# Minibinder variants against a plant UDP-glycosyltransferase

A histidine just past the end of a helix marks this site on the target, a UDP-glycosyltransferase from Pentapetalae. The starting binder, 63 residues long, hydrogen-bonds to it from two positions. All structures here are computed, and the effect of each mutation is inferred from the predicted interface rather than measured.

Target sequence, possibly a single domain: MANLPKQPHILIIPFPAQGHMLPLLDLTHHLATHGLTITILVTPKNLPIINPILSSSPNIHSFVLPFPHHPALPAGVENVKDIGNHGNISIVKSLANLQTPIIEWFNSHSNPPVAIIYDFFLGWTQHLSNKLGIHRICFFSSGAFLISVLGYAMRNISSVRSNKTMTVFHDLPDSPSFAWEHLPSLVRAYKESDPDWEFIVDGHIANESSELGLGCEHF

Starting binder: MKITRRDADGVVIIDNDSDEDVRVYDGDGNEIARFGPDVDPVDVLVALIRAYADGYEVRVVRV

Modelled complex:
């Protein structure tokens, strides 16, 4: 069937941390000036963070869902600021439980999204986008060079960690080298056998090989 | 802003690091859009989203 003349709709799924949300909201603001319908998925404690953009852009809407309960998170935790960076993985896992209400909302929507823009921490959206039959676009809150360094380091993580002295990035322009202490903190915090960290790494590697990615240049 | 390549069919790669044009091709190899080096990367992203809305499979190759 030919599509009706509606403005294309995108669903934005942020990770609730200030350093992740603010650059994604900047992108959202730019997109809103181009005749798109935009819905931002948010939980109640995070709604005030997006209120300014909702107030200034009539084509940006919120989709508010309760933050799912998770045994590893105290009641009331909905943002990294509530618990600190050690809670990142638990927050990611909790948000994956929003898939069912998102699918129900999508199926009942009169102008459903044609794509999802998601924060790179939210690899679980692969399953969601497959069920919805739409594409994902990965948003990186870090600059493109840092993302390239991270991707290379993760693909070669055993080698990078085995020496912990100097890593030469042969696949990058001019073959830059970094001492261990200058590599991204995610690389240095990686725990090879920890399934929580492998959950993030697997999503990141999939983004380089099978998914559309966007780099943030606002740092 | 950089949109990076994914798998073979329906991947858009947008690279703003050069002075050259960004060109967008469909899955049959037809050029469907061209953006100069001064074009806002958001405009390229919007074109991609509109292509998805129209049901196109989009491949972008670096030139």
């Amino acid at each position: 069937m030919a599509n009706l003349p509606k403005q294309p709709h995108i669903l934005i799924i942020p990770f609730p941390a200030q350093g992740h949300m603010l650059p994604l909201l900047d992108l959202t603001h730019h997109l809103a000036t181009h005749g798109l319908t935009i819905t931002i998925l948010v939980t109640p404690k995070n709604l005030p963070i997006i209120n300014p953009i909702l107030s200034s852009s009539p084509n940006i809407h919120s989709f508010v869902l309760p933050f799912p309960h998770h045994p590893a998170l105290p009641a009331g935790v909905e943002n990294v600021k509530d618990i600190g960076n050690h809670g990142n993985i638990s927050i990611v896992k909790s948000l994956a439980n929003l898939q069912t209400p998102i699918i129900e909302w999508f199926n009942s929507h009169s102008n459903p999204p044609v794509a999802i823009i998601y924060d790179f921490f939210l690899g679980w959206t692969q399953h969601l986008s497959n069920k919805l039959g739409i594409h994902r676009i990965c948003f990186f809150s870090s600059g493109a060079f840092l993302i390239s360094v991270l991707g290379y380091a993760m693909r070669n993580i055993s080698s990078v960690r085995s020496n912990k002295t100097m890593t030469v990035f042969h696949d990058l322009p001019d073959s830059p080298s970094f001492a261990w202490e200058h590599l991204p903190s995610l690389v240095r915090a990686y725990k090879e056998s920890d399934p929580d960290w492998e959950f993030i790494v697997d999503g990141h590697i999939a983004n380089e090989s099978s998914e559309l990615g966007l780099g943030c240049e606002h740092f | 802003m950089k949109i990076t390549r994914r798998d073979a069919d329906g991947v858009v790669i947008i690279d703003n690091d050069s002075d050259e044009d960004v060109r967008v091709y469909d899955g049959d190899g037809n050029e469907i859009a061209r953006f100069g080096p001064d074009v806002d990367p958001v405009d390229v992203l919007v074109a991609l989203i509109r292509a998805y809305a129209d049901g196109y499979e989009v491949r972008v190759v670096r030139v």

That histidine is target H34, and its partners are binder D43 and R50. On the same binder helix, L45 rests against target L27, L31, I137 and L214, I49 against target I10 and L36, and Y52 against target A115 and H135. Each round mutates the baseline, meaning the best binder so far.

Round 1. The I3L/L45Y/I49Q variant is predicted to bind the target worse. It cannot be placed reliably, so its contacts are unknown. Binder L45 and I49 both face hydrophobic side chains, where a tyrosine hydroxyl and a glutamine amide may be costly to bury. The starting design remains the baseline.

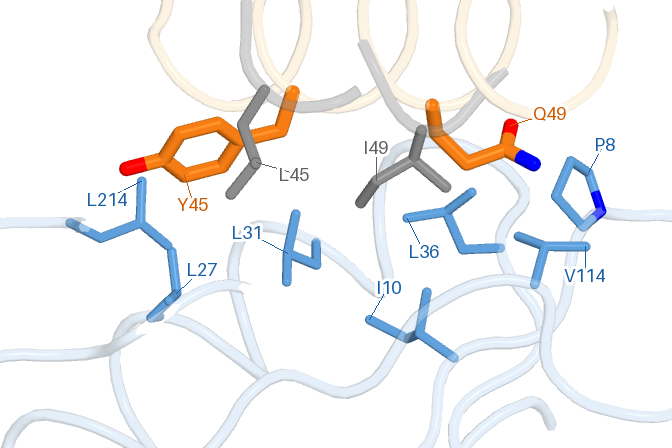
L45Y/I49Q laid onto the earlier pose near target I10, L27, L31 and L36, with old side chains gray, new ones orange and target residues blue. Throughout, dashed lines are the polar contacts of just the one model drawn; the description keeps to bonds found in a majority of the models.

Round 2. The binder receives R6K/I49V/R50M, and the predicted outcome is essentially no change. In a shifted pose, the smaller V49 keeps target I10 but loses L36. Binder M50 trades the hydrogen bond to the target H34 backbone for contact with target P8 and L36, which may compensate. The mutations are not kept.

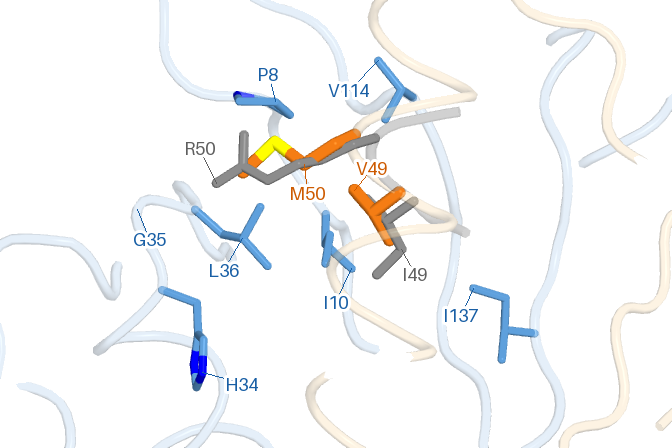
I49V/R50M beside target P8, I10, H34 and L36.

Round 3. The expectation is that L48I strengthens binding. Binder L48 lies against target L212, whereas the isoleucine has no consistent partner in this model, so the contacts do not explain the gain. L48I joins the baseline.

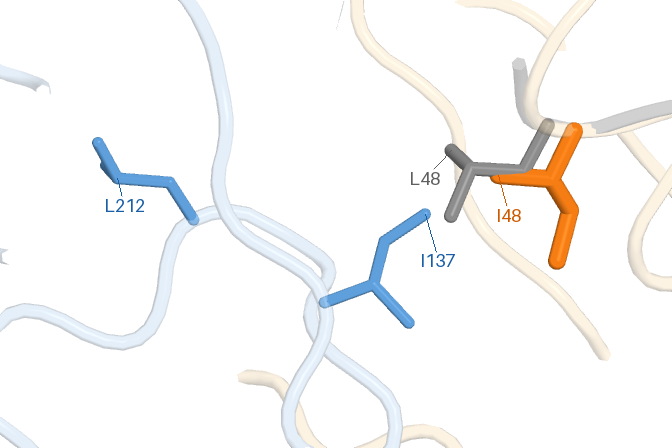
L48I with target I137 and L212.

Round 4. R6W/L45V/A53V weakens predicted binding. The pose shifts, binder W6 reaches target F140 and E208, and V53 keeps the alanine's partners. Binder V45 meets target L214 instead of L27, L31 and I137, suggesting that valine is too short for this patch, though it is not tested alone. The baseline stands.

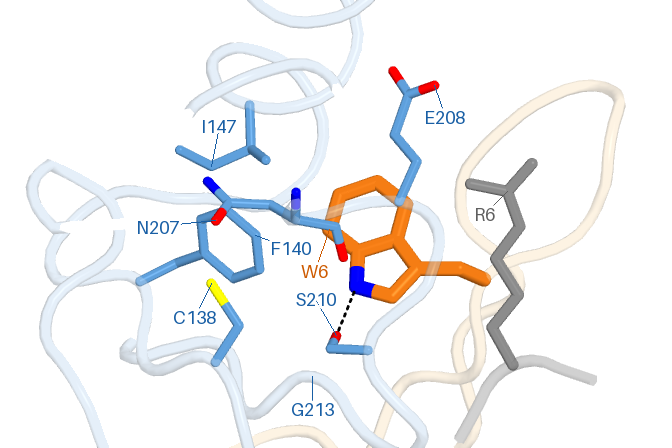
R6W near target F140, I147 and E208.

Round 5. Following R5Y/I49N/Y56F, the binder is expected to bind less tightly. It shifts, bringing Y5 against target L212, while F56 loses a faint contact with target H135. Binder N49 retains target I10 but not L36, and a polar amide in that greasy spot is a plausible cause. Nothing carries forward.

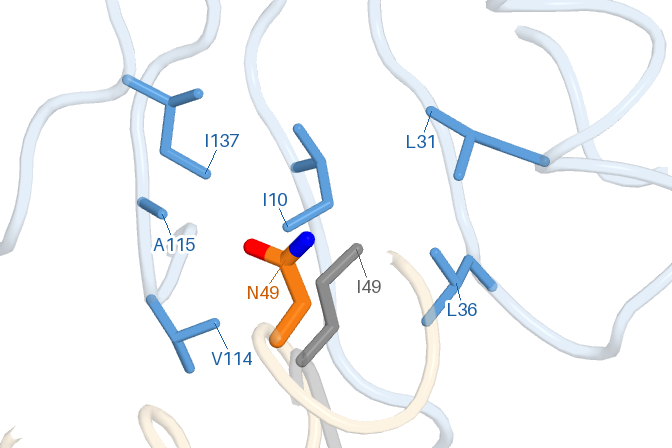
I49N among target I10, L31 and L36.

Round 6. I49Y/Y52E/Y56F is worth a look, because it severely impairs modelled binding. No dependable pose emerges. Tyrosine may crowd the space beside target I10 and L36, and glutamate puts a charge where a ring lay against target H135 and I137. These effects cannot be separated, and the variant is dropped.

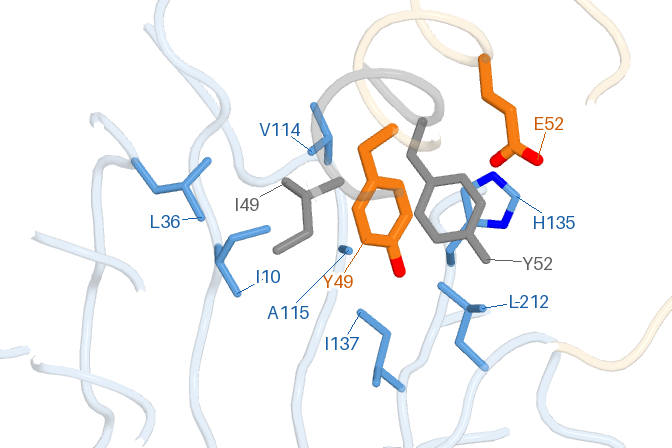
I49Y/Y52E with target I10, L36, H135 and I137.

Round 7. The D7H/R50L/E57Y variant binds worse, according to the prediction. Binder L50 touches target P8 but gives up arginine's hydrogen bond to the target H34 backbone. The shifted pose adds contacts from binder V11 to target L212 and binder N16 to target H218. Round 2 loses the same bond without a net penalty, so that loss is an incomplete explanation. The baseline is unchanged.

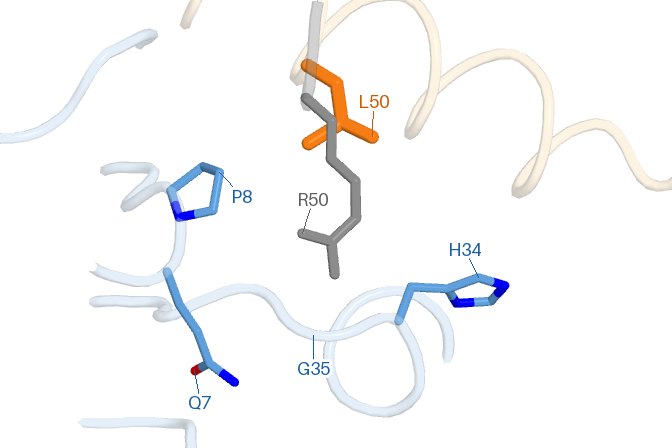
R50L near target Q7, P8 and H34.

Round 8. The next change is R5I/L45F/Y52Q, and the computed outcome is an improvement. Binder F45 leaves target L27, keeps L31 and I137, and adds I117 and L214. Binder I5 grazes target G213 and L214, and Q52 retains only target H135. As the pose shifts, binder K2 pairs backbone to backbone with target E217 and binder M1 meets target D26 and C216, while the helix loses contacts with target P8, H34 and L36. The new packing and strand pairing may outweigh those losses. All three mutations enter the baseline.

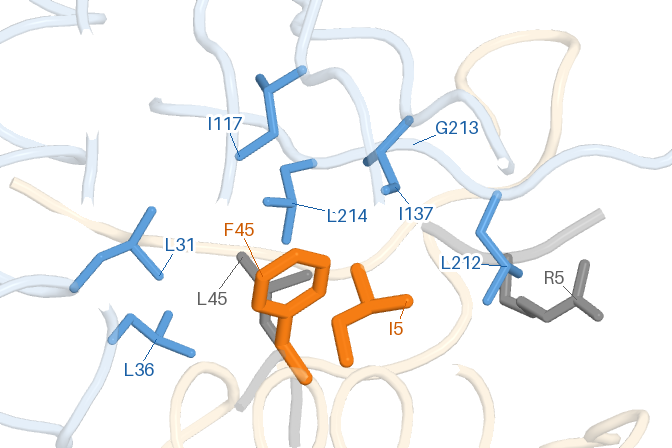
R5I/L45F with target L31, I117, I137 and L214.

Round 9. The prediction is that G10F/D40N greatly weakens binding. The variant has no trustworthy placement. In the baseline, binder G10 sits close to target F140, A144 and I147, where a ring may not fit, and binder D40 hydrogen-bonds to target H30, which an amide may do less well. Either could be responsible, and neither is kept.

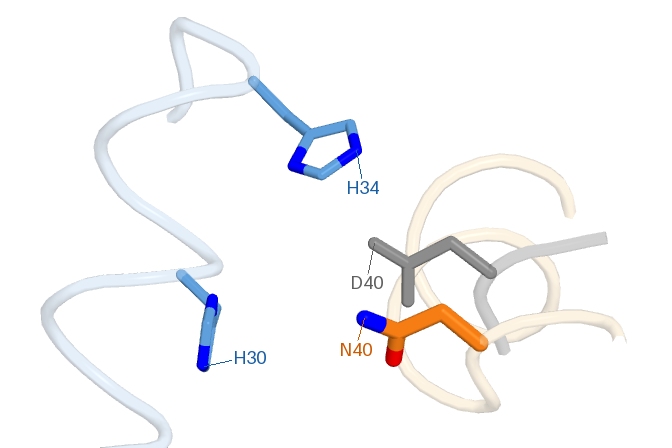
D40N beside target H30 and H34.

Round 10. I3L/F45L/Q52Y strengthens binding in the model. The restored L45 regains target L27 and lets go of I117 and I137, while Y52 stays on target H135 and L3 makes only light contacts. Binder M1, I5 and I49 gain target L27, L214 and L36 respectively, although binder D9 loses a salt bridge to target R155. Better distributed hydrophobic packing may account for the result. This variant becomes the baseline.

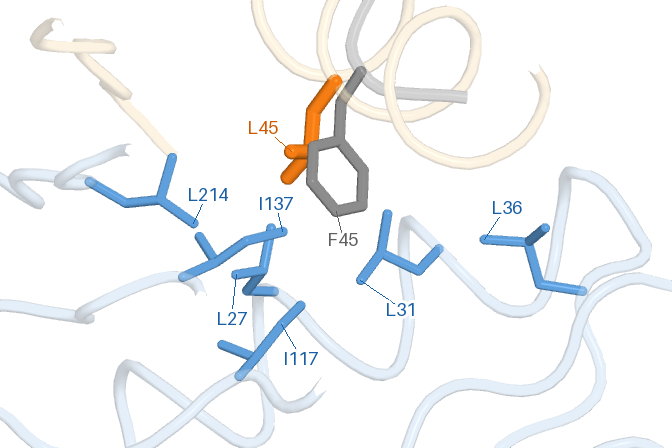
F45L among target L27, L31, I117 and L214.

Round 11. With T4Q/A8G/Y52L, the binder is predicted to hold the target less tightly. Binder Q4 keeps the backbone pairing with target G215 but lacks threonine's additional hydrogen bond there, and G8 no longer pairs with target E211. Binder L52 still covers target H135 and adds I137, so looser strand pairing is a reasonable suspect. The mutations are set aside.

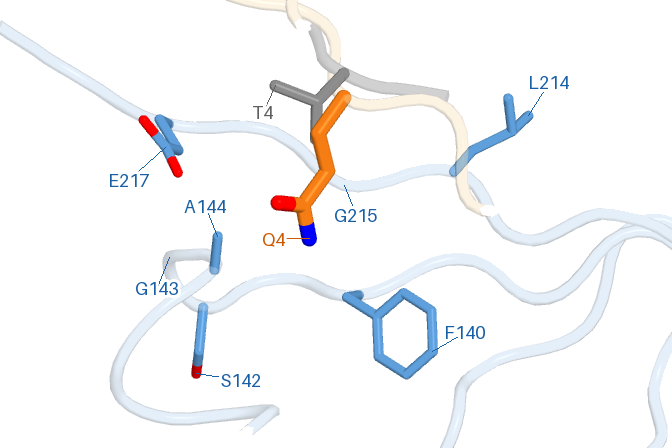
T4Q near target A144, G215 and E217.

Round 12. I5W/L45I is of interest because it leaves predicted binding about where it was. Binder W5 lies on target E211 and L212 instead of L214, while I45 keeps target L214 but loses L27 and L31. The larger residue at binder position 5 may offset the thinner packing at 45. The baseline stays.

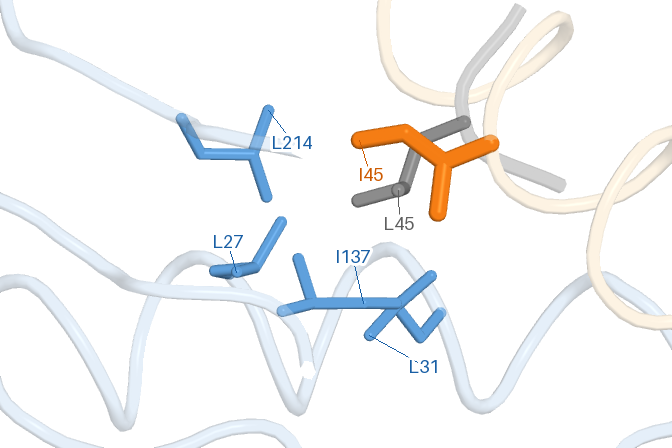
L45I with target L27, L31, I137 and L214.

Round 13. The L3A/D7L/L45T variant is expected to bind worse. Binder T45, small and polar, retains only target L31, and A3 no longer brushes target L27 or L214. Backbone bonds from binder K2 and A8 to target E217 and E211 also disappear. A new salt bridge between binder R6 and target E208 apparently cannot make up for this, and the variant is dropped.

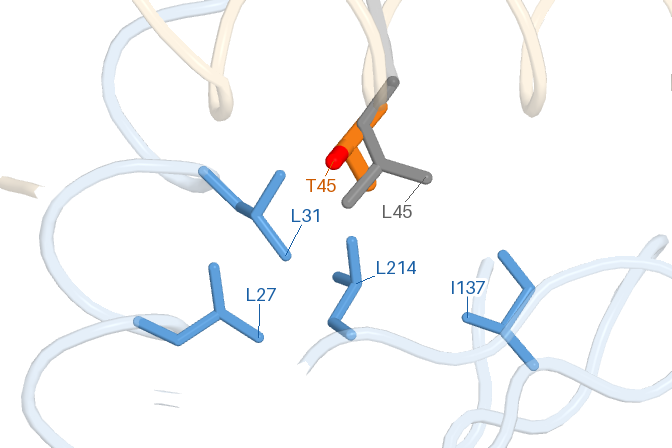
L45T facing target L27, L31, I137 and L214.

Round 14. K2T/A8E/L45W is introduced, and the predicted outcome is a steep decline. Binder T2 and E8 lose the backbone bonds to target E217 and E211. Binder W45 exchanges target L27 for I117 and I137. Both frayed pairing and the bulky ring could contribute. The baseline holds.

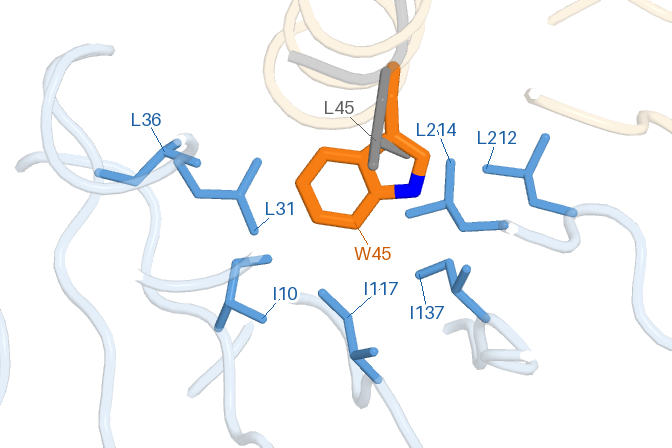
L45W among target L31, I117, I137 and L214.

Round 15. The model suggests that L45W alone greatly weakens binding. The tryptophan leaves target L27 and L31 and lies against target I137 and L212 through L214. Binder M1 and I5 lose target L27 and L214, as though the ring were too large to fit without disturbing its neighbors. This mutation could by itself account for round 14, and it is not kept.

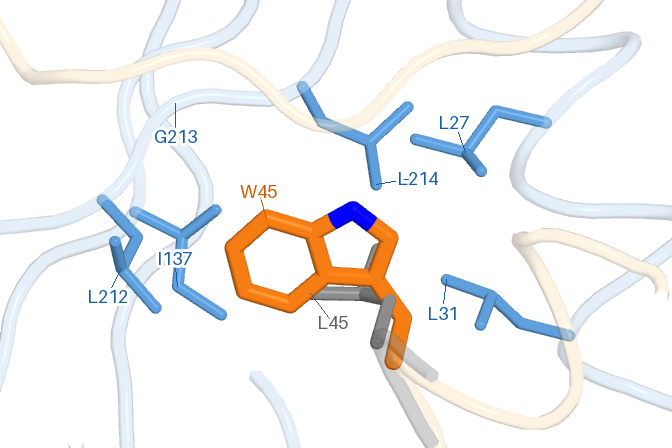
L45W with target L27, L31, I137, L212 and L214.

Round 16. Y25L/V63E strengthens predicted binding. Neither position has a lasting contact with the target before or after. Binder Y52 gains target A115, but the contacts offer no direct explanation of what either mutation does. Both join the baseline.

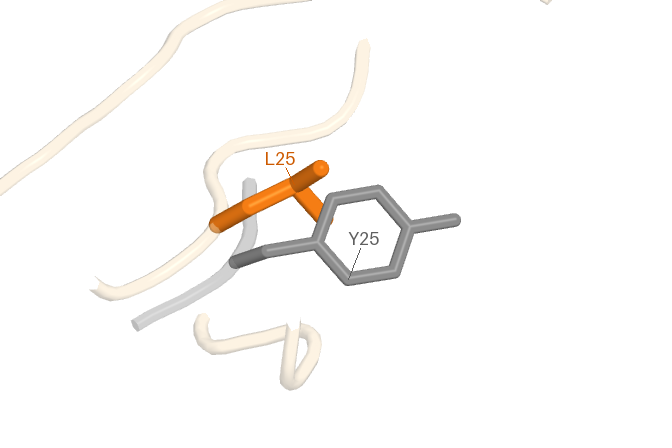
Y25L, with no target residue near enough to draw.

Round 17. Following Y52H/E57D, the binder is expected to bind less tightly. Binder D57 gains a hydrogen bond to target H135, but H52 keeps only H135 of the tyrosine's partners, losing target A115 and I137. The smaller, more polar ring may cover this surface less well. The baseline is retained.

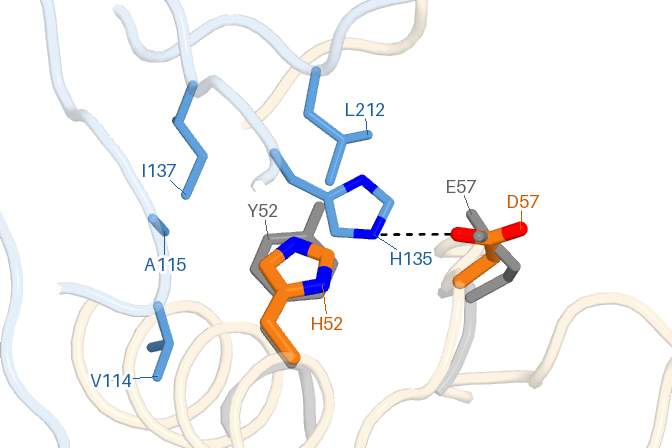
Y52H/E57D beside target A115, H135 and I137.

The best design overall is the round 16 variant. It differs from the start by I3L/R5I/Y25L/L48I/V63E, ranks far above it in predicted binding, and has a confidently modelled interface.

Final binder: MKLTIRDADGVVIIDNDSDEDVRVLDGDGNEIARFGPDVDPVDVLVAIIRAYADGYEVRVVRE

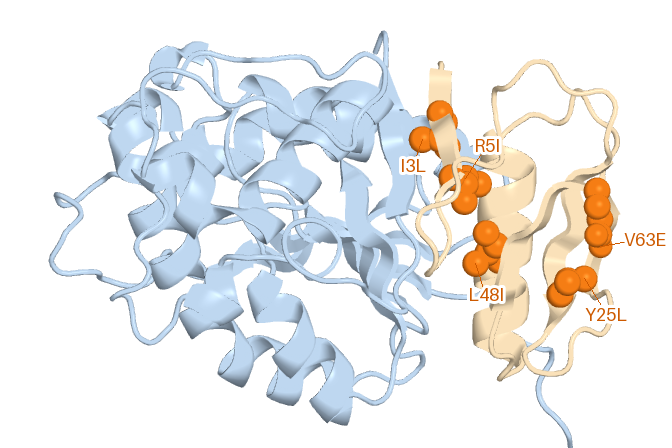
The final complex, with the target pale blue, the binder pale orange and side chains that differ from the start as orange spheres.

The predictions favor a binder that holds this target with both a strand and a helix. Binder K2, T4 and R6 pair through their backbones with target E217, G215 and G213. Threonine at binder position 4 adds a further hydrogen bond, and hydrophobic I5 covers target L212 and L214. Several lower-ranked variants lose hydrogen bonds along this strand or the adjoining loop.

On the binder helix, the predictions favor a medium-sized hydrophobic residue at 45, facing target L27, L31 and L214. Leucine serves, and phenylalanine and isoleucine are tolerated in combination with other mutations. Binder position 49 suits an aliphatic side chain against target I10 and L36. Tyrosine at 52 spans target A115, H135 and I137, although glutamine appears there in one improved variant. Binder D43 and R50 supply the hydrogen bonds to target H34.

The clearest thing to avoid is tryptophan at binder position 45. Valine, threonine or tyrosine at 45, an amide or tyrosine at 49, and glutamate, leucine or histidine at 52 also accompany weaker predicted binding, as does G10F/D40N, but none of these mutations is tested alone.